# Nanobody Variants Against an Acidic Face of a TOBE Domain Protein

A glutamate projects from a loop of the target, a TOBE domain-containing protein from Nocardia. It belongs to a surface of strands and loops where acidic side chains mingle with aliphatic and aromatic ones.

Target sequence: MLVTLLTDMPTGKSGMVRSHGGEWPAVWVGTSPGVGGVQYDVEIEVDDEHSKIEVCGSNSPREGIYLKDEGLKVCGTVNTVYEDGIIALDLKPGNLLLEIQSQSSEMHVGQVVCVSPSVISIFPTGI

Starting nanobody (VHH) sequence: QVQLVESGGGLVQPGGSLRLSCAASGFLLGIARITWVRQAPGKGPEWIAVIKRRRSRPRTDSTKGRFTISRDNAKNTLYLQMTSLKPEDTALYYCAKVNHGSDTIYYRGPGTQVTVSS

This is the structural model for those sequences.
């Protein structure tokens, strides 16, 4: 997915980024420092080890990455449920793998789900 | 230039052990999402295990408890320790650098053949 860095971001350091849906904090994980004002194609990873998946009802938020008053919220449509309990989300745009095994049996393709990670890591693709 | 080169395959008897290596160059293995995949003749690819910055996990039950993924960041090398090998483990084994948000393969090695036979 495409993001614009709002500040210079050394490798392993956090900063604010802008995507289609707004601005949110991320950790830059690139071999070179991220440059403020530059747009990058990035891959996304969350600290899902302690996160809970929330299935959204008729008042569902749209797919995307949001910074709410209560913290980060990442919402996506379930694209694939793997046999080992990994869940692939479509963030429209962007993709996310969730490795929260305890809830994978209740997930179905086409559901809109949300997680509230404490950290989002972004990895430049170089594409 | 990104490269992945596997080694350590060969012919082994049932119950035997092998350690596969995957030497990486052109990127830092310690921050990448890397997987071992095997492909037997006439079968689709089977994802064995994945390792990323902070943790690893098995991707299939068929090798769970017998195969262990690890890495040495100083050597920029990924390993697959295989034990209690069975004839059904016969396949081409390759490592792959994958997307952090999907199972899309960006780069893979040519693979190393493992043959388990009496």
């Amino acid at each position: 997915m495409l993001v614009t860095l709002l500040t210079d971001m050394p490798t392993g350091k956090s900063g604010m980024v802008r995507s289609h849906g707004g601005e949110w904090p991320a950790v830059w994980v690139g071999t070179s420092p991220g440059v403020g004002g530059v747009q990058y194609d990035v891959e996304i990873e969350v600290d899902d080890e302690h996160s809970k998946i929330e299935v959204c009802g008729s008042n569902s938020p749209r797919e995307g990455i949001y910074l709410k008053d209560e913290g980060l919220k990442v919402c996506g449509t379930v694209n694939t449920v793997y046999e080992d309990g990994i869940i692939a989300l479509d963030l429209k745009p962007g993709n996310l793998l969730l490795e929260i095994q305890s809830q994978s049996s209740e997930m179905h393709v086409g559901q809109v789900v949300c997680v509230s990670p404490s950290v989002i890591s972004i990895f430049p693709t170089g594409i | 230039q990104v490269q992945l080169v596997e080694s350590g395959g060969g012919l082994v008897q049932p119950g035997g052990s092998l350690r596969l290596s995957c030497a990486a160059s052109g990127f830092l293995l310690g921050i990448a999402r890397i997987t071992w995949v095997r492909q037997a003749p006439g079968k689709g690819p089977e994802w064995i295990a994945v390792i990323k910055r902070r943790r690893s996990r098995p991707r299939t039950d068929s090798t769970k408890g017998r195969f262990t993924i690890s890495r040495d960041n100083a050597k920029n090398t990924l390993y697959l320790q295989m034990t209690s090998l069975k004839p059904e483990d016969t396949a081409l084994y390759y490592c792959a650098k994958v997307n952090h948000g999907s199972d899309t393969i960006y780069y893979r090695g040519p693979g190393t053949q493992v043959t388990v036979s009496s």

That glutamate is the target's Glu99. Residues are numbered sequentially along each chain, without an antibody numbering scheme, and all changes were made in the binder. Every structure and binding outcome here is a computational prediction, and none comes from an assay.

Each mutant was made from the current lead and compared with it. The first lead was the starting design, which had no reliably modelled position on the target.

## 1. R57E, H100R and Y106D

R57E in CDR2, with H100R and Y106D in CDR3, was predicted to be deleterious. The changes reversed one charge, added an arginine and traded a ring for a carboxylate. New acids may suit an acidic target poorly, but neither design had a dependable pose to support that reading.

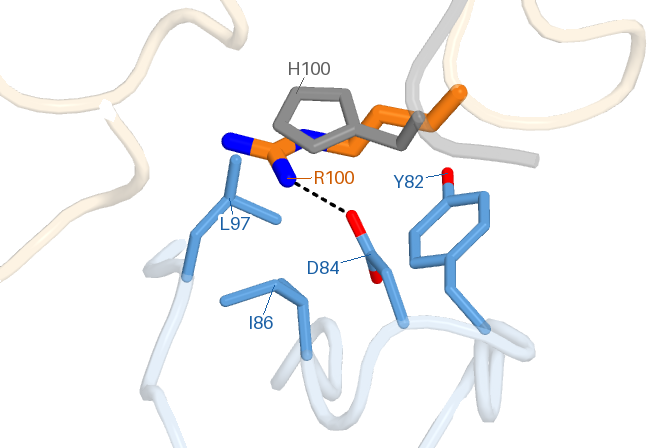
H100R near target Tyr82, Asp84, Ile86 and Leu97, with the old binder laid onto the new pose, the old side chain gray, the new one orange and target residues blue. Only one of the repeated predictions is pictured each time, with dashes for its possible hydrogen bonds; only those that persist from model to model count as bonds in the text.

## 2. R59F, N99G and G101Y

Combining R59F in CDR2 with N99G and G101Y in CDR3 was predicted to be deleterious. The mutant gained aromatic rings and moved a flexible glycine along CDR3, yet its placement stayed uncertain.

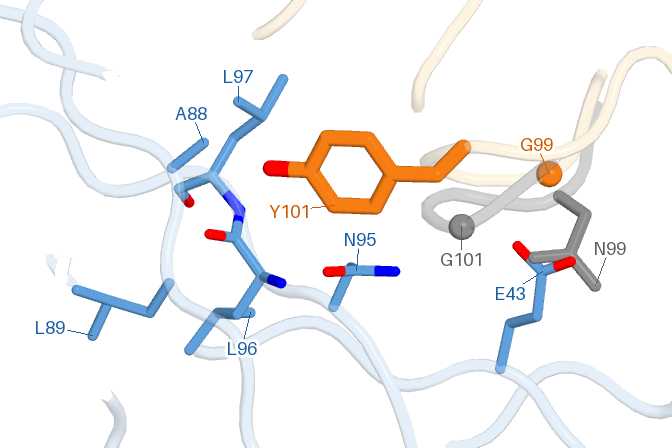
G101Y and N99G near target Glu43, Asn95, Leu96 and Leu97, with the old binder superposed.

## 3. R59K

R59K was predicted to be deleterious. Lysine kept the positive charge in CDR2 but lacked arginine's broad guanidinium group, suggesting that charge alone did not describe this position's needs. No trustworthy contacts were available to check this.

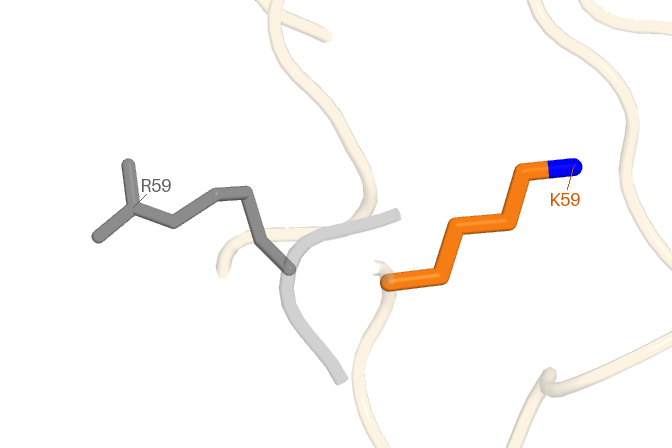
R59K with the old binder superposed and no target residue near enough to draw.

## 4. Y106L

The CDR3 change Y106L was predicted to be deleterious. Leucine retained hydrophobic bulk while giving up the ring and hydroxyl, and the unsettled model could not show which loss mattered.

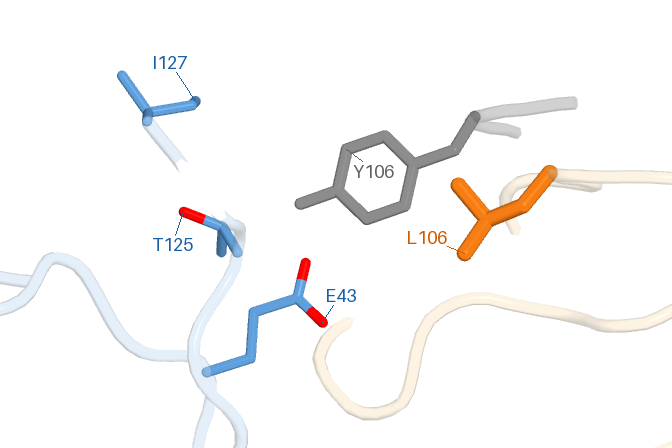
Y106L beside target Glu43, Thr125 and Ile127.

## 5. P58L

P58L in CDR2 was predicted to be deleterious. Replacing proline generally loosens a backbone, but here it brought no defined binding mode.

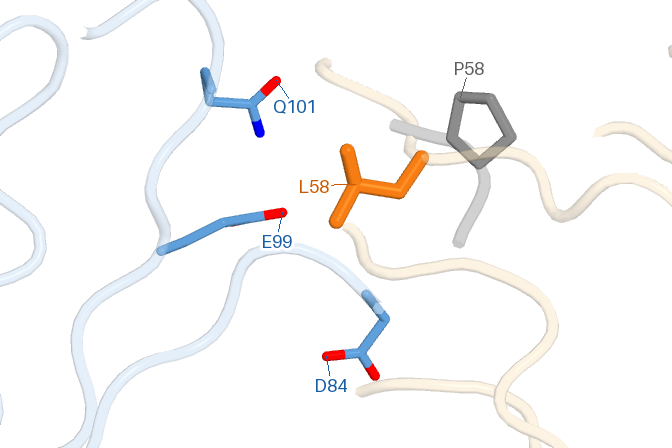
P58L near target Asp84, Glu99 and Gln101, with the old binder overlaid.

## 6. R59D

The charge reversal R59D was predicted to be deleterious. Repulsion between CDR2 and the target's carboxylates was plausible, although no firm geometry backed the idea.

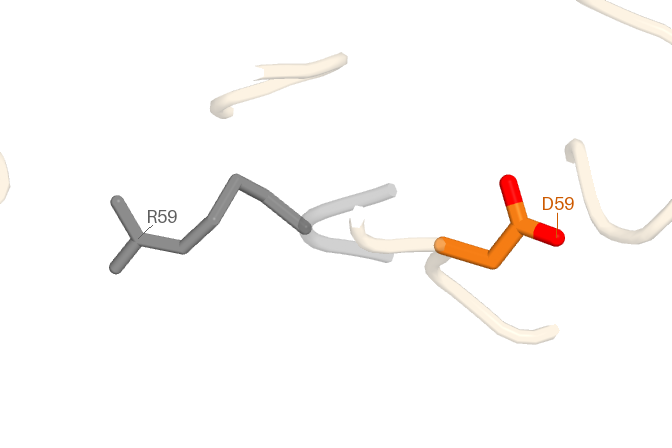
R59D with the old binder overlaid and no target residue within drawing range.

## 7. R59Y, H100R and G101W

Together, R59Y, H100R and G101W were predicted to be deleterious. They put a phenol in CDR2 and considerably more bulk in CDR3. The complex remained ill defined, and the individual effects could not be separated.

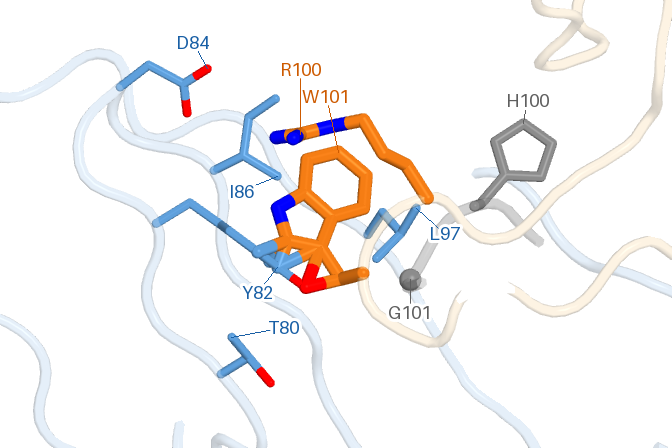
G101W and H100R near target Tyr82, Asp84, Ile86 and Leu97, with the old binder superposed.

## 8. S102D

S102D was predicted to be deleterious. A small neutral CDR3 side chain became an acid, perhaps unwelcome near this surface, but there were no reliable contacts to consult.

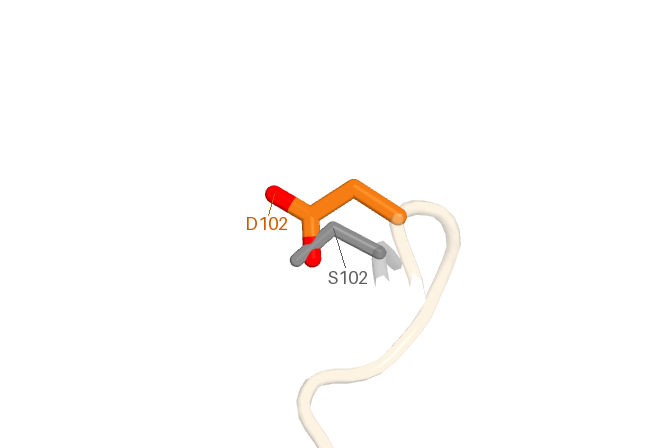
S102D with the old binder superposed and no target residue close enough to show.

## 9. R59W

For R59W, the predicted effect was deleterious, again without a settled pose. Lysine, aspartate and tryptophan had each now fared worse than the binder's Arg59, suggesting a preference for arginine itself.

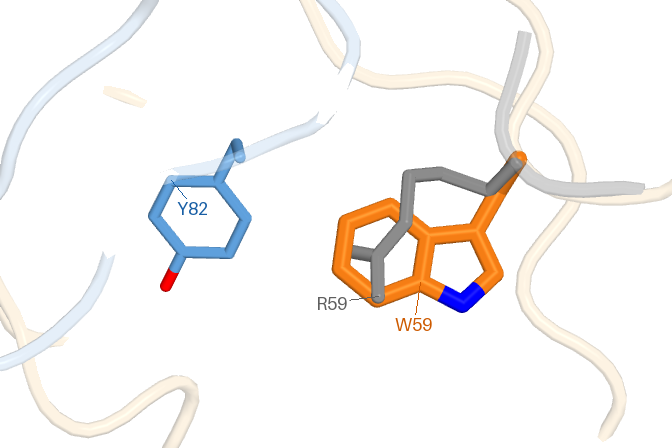
R59W near target Tyr82, with the old binder overlaid.

## 10. R33K

The conservative CDR1 change R33K was predicted to be deleterious. Lysine offered the same charge with less reach and hydrogen-bonding capacity, but the model was too uncertain to supply a cause. The starting design remained the current lead.

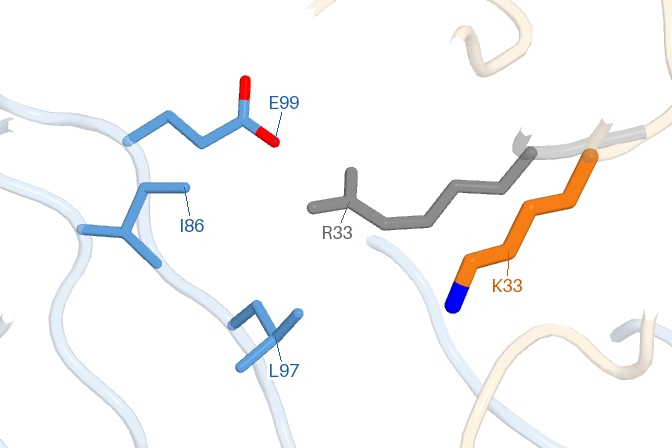
R33K beside target Ile86, Leu97 and Glu99.

## 11. G101S

G101S in CDR3 was predicted to be strongly beneficial. Where the glycine version had no dependable placement, this mutant adopted a defined one. Its Ser101 rested against target Glu43 and Asn95 and hydrogen-bonded to the backbone of target Ile44 and Asn95.

A small hydroxyl can reach the main-chain groups of strands without crowding them, and serine also restricts a loop more than glycine does. Either effect may have anchored CDR3. Tyrosine and tryptophan may have been too large here, though both had been accompanied by other changes. G101S was carried forward.

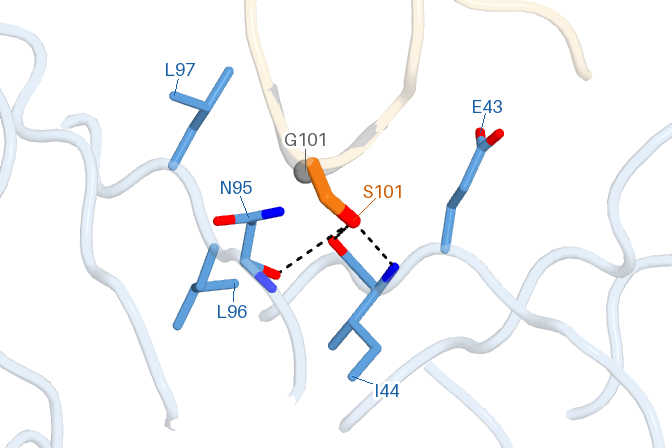
G101S among target Glu43, Ile44, Asn95, Leu96 and Leu97.

## 12. L28T

L28T in CDR1 was predicted to be beneficial. Leucine had lain against target Thr31, which the smaller threonine only grazed, and the binder's Arg55 lost its packing against target Glu49. These reduced contacts did not explain the gain, although a polar residue may be better suited to the rim of an interface. L28T joined G101S in the current lead.

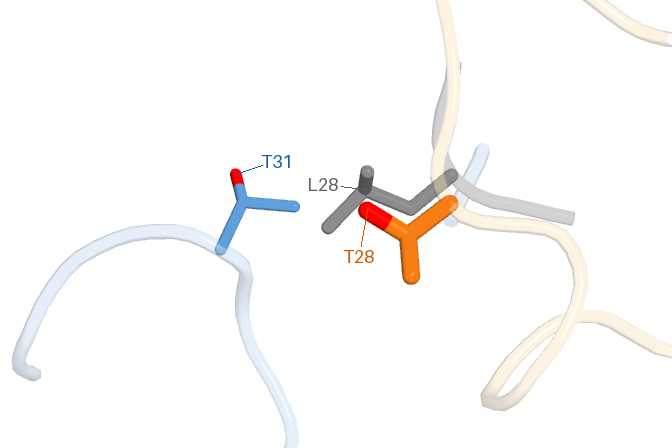
L28T next to target Thr31.

## 13. R57Y

R57Y in CDR2 was predicted to be strongly deleterious. The binder's Arg57 had stretched across target Ile86, Glu99 and Gln101, forming a salt bridge with Glu99. With tyrosine there, the nanobody could no longer be placed reliably. In this version of the loop, the charge pair may have been needed to hold the pose.

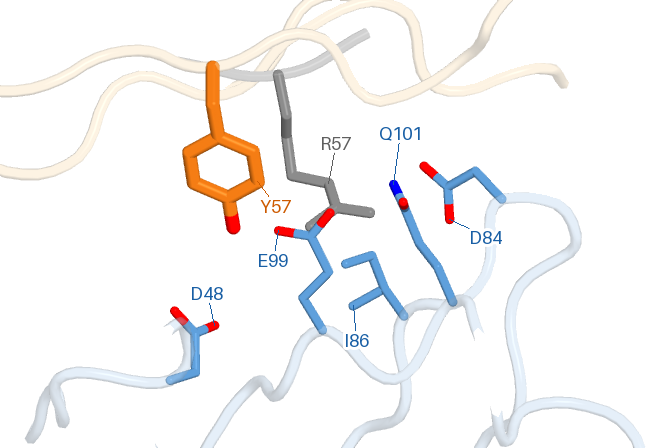
R57Y among target Asp48, Asp84, Ile86, Glu99 and Gln101.

## 14. R53F, R57Y and P58I

The CDR2 combination of R53F, R57Y and P58I was predicted to be beneficial. The binder's Phe53 kept arginine's contact with target Val29, added packing against target Phe123, and made a hydrogen bond through its backbone to target Glu45. Binder Tyr57 covered target Ile86, Glu99 and Gln101 as arginine had, with a hydrogen bond to Glu99 replacing the salt bridge. Binder Pro58 had only brushed target Asp84, whereas Ile58 formed a backbone hydrogen bond to target Gln101.

The charge pairs also shifted. Target Glu99 lost its salt bridge to binder Arg55, but gained one to binder Arg33 along with packing from binder Lys52. That lysine also paired with target Asp48.

R57Y had been costly alone, so its effect evidently depended on its neighbours. Phenylalanine may have suited the hydrophobic patch, and removing proline freed a backbone amide, but neither change was isolated and P58L had not helped the starting design. All three changes entered the current lead.

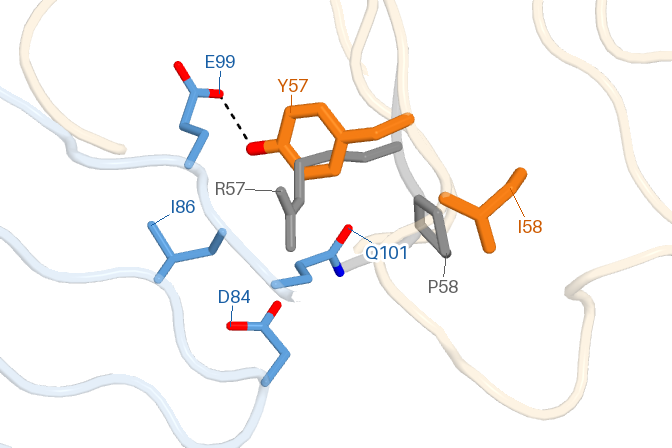
R57Y and P58I beside target Asp84, Ile86, Glu99 and Gln101.

## 15. I31L, K52H and I58F

I31L in CDR1, with K52H and I58F in CDR2, was predicted to be strongly deleterious. Binder Leu31 still met target Val29. Binder His52 packed against and hydrogen-bonded to target Glu45, but lacked lysine's salt bridges to target Asp48 and Glu99. Binder Phe58 lost the backbone bond to target Gln101 and merely skimmed target Asp84.

Target Glu99 regained its bridge to binder Arg55 while losing its bonds to binder Arg33 and Tyr57, and Arg55 slipped off target Glu49. A short, mostly neutral histidine probably could not sustain this network, though the other changes may have shared the blame.

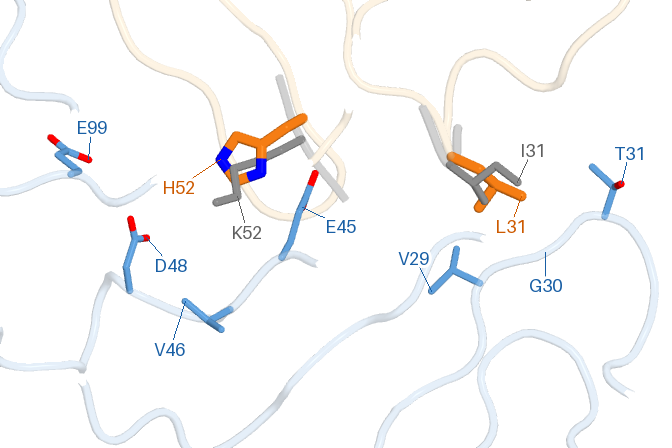
K52H and I31L with target Val29, Glu45, Asp48 and Glu99.

## 16. R33Y

The predicted effect of R33Y in CDR1 was strongly deleterious. Tyrosine settled against target Leu97 and gave up arginine's salt bridge to target Glu99. That glutamate also lost contact with binder Lys52, and binder Arg55 exchanged a hydrogen bond to its backbone for a salt bridge. New packing, including that of binder Ser101 against target Glu43, apparently could not repay the disturbance around Glu99.

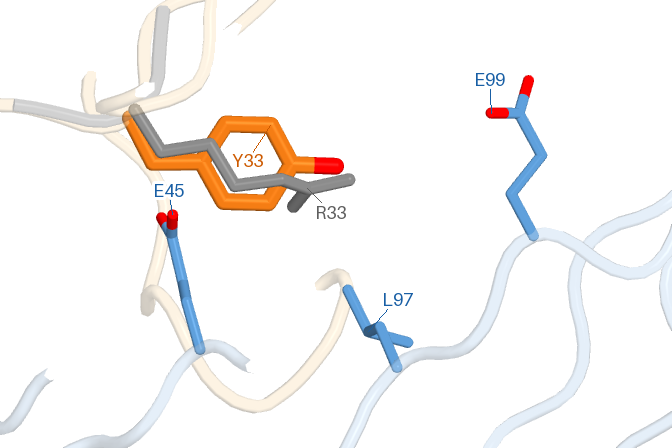
R33Y near target Glu45, Leu97 and Glu99.

## 17. Y57N

Y57N was predicted to be strongly deleterious. The tyrosine had spanned target Ile86, Glu99 and Gln101, whereas asparagine scarcely reached the last two and lost the hydrogen bond to Glu99. The backbone bond from binder Ile58 to target Gln101 also disappeared. Polarity alone seemed insufficient, since both residues that had served here in a lead were long enough to cover the patch.

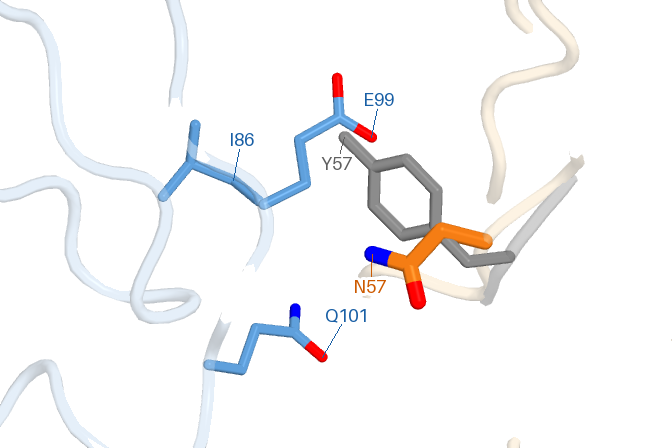
Y57N beside target Ile86, Glu99 and Gln101.

## 18. R33N, R59K and Y106R

R33N, R59K and Y106R, one in each CDR, were together predicted to be strongly deleterious. In the current lead, Arg33 had paired with target Glu99, Arg59 had bridged to target Asp84 while lying against target Ile86, and Tyr106 had packed against and hydrogen-bonded to target Glu43. The mutant had no credible pose. Disturbing these separate anchors at once probably undid the fit, but no single change could be held responsible.

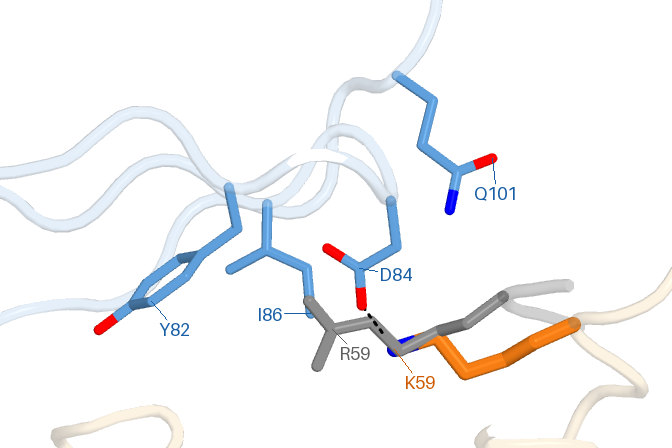
R59K near target Tyr82, Asp84, Ile86 and Gln101.

## What the target wants from a binder

Mutant 14 was the best design overall and was predicted to be far better than the start. It carried L28T, R53F, R57Y, P58I and G101S.

Final sequence: QVQLVESGGGLVQPGGSLRLSCAASGFTLGIARITWVRQAPGKGPEWIAVIKFRRSYIRTDSTKGRFTISRDNAKNTLYLQMTSLKPEDTALYYCAKVNHSSDTIYYRGPGTQVTVSS

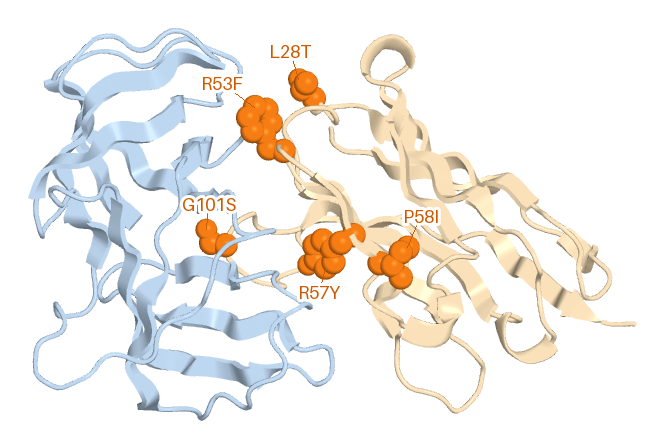
The final complex, with the target pale blue, the binder pale orange and side chains that differ from the start as orange spheres.

The predictions favor long, positively charged side chains facing the target's acidic loops: binder Arg33 and Lys52 at target Glu99, binder Lys52 and Arg55 at target Asp48, and binder Arg59 at target Asp84. Alongside these, they favor the binder's Phe53, Tyr57 and Ile58 as a set, providing one ring against target Val29 and Phe123, another across target Ile86 and Glu99, and a backbone bond to target Gln101.

Along the target's strands, the preference is for hydrogen bonding from CDR3. A small serine at binder position 101 reaches the target backbone, while binder Asn99, His100 and Tyr106 engage target Glu43. At the rim, threonine is favored over leucine at binder position 28.

The predictions argue against replacing the binder's Arg33 or Arg59, shortening its residue 57, or introducing Tyr57 without its accompanying changes. Less certainly, they disfavor losing binder Lys52, placing bulky rings at binder position 101, and adding acids to the binding loops.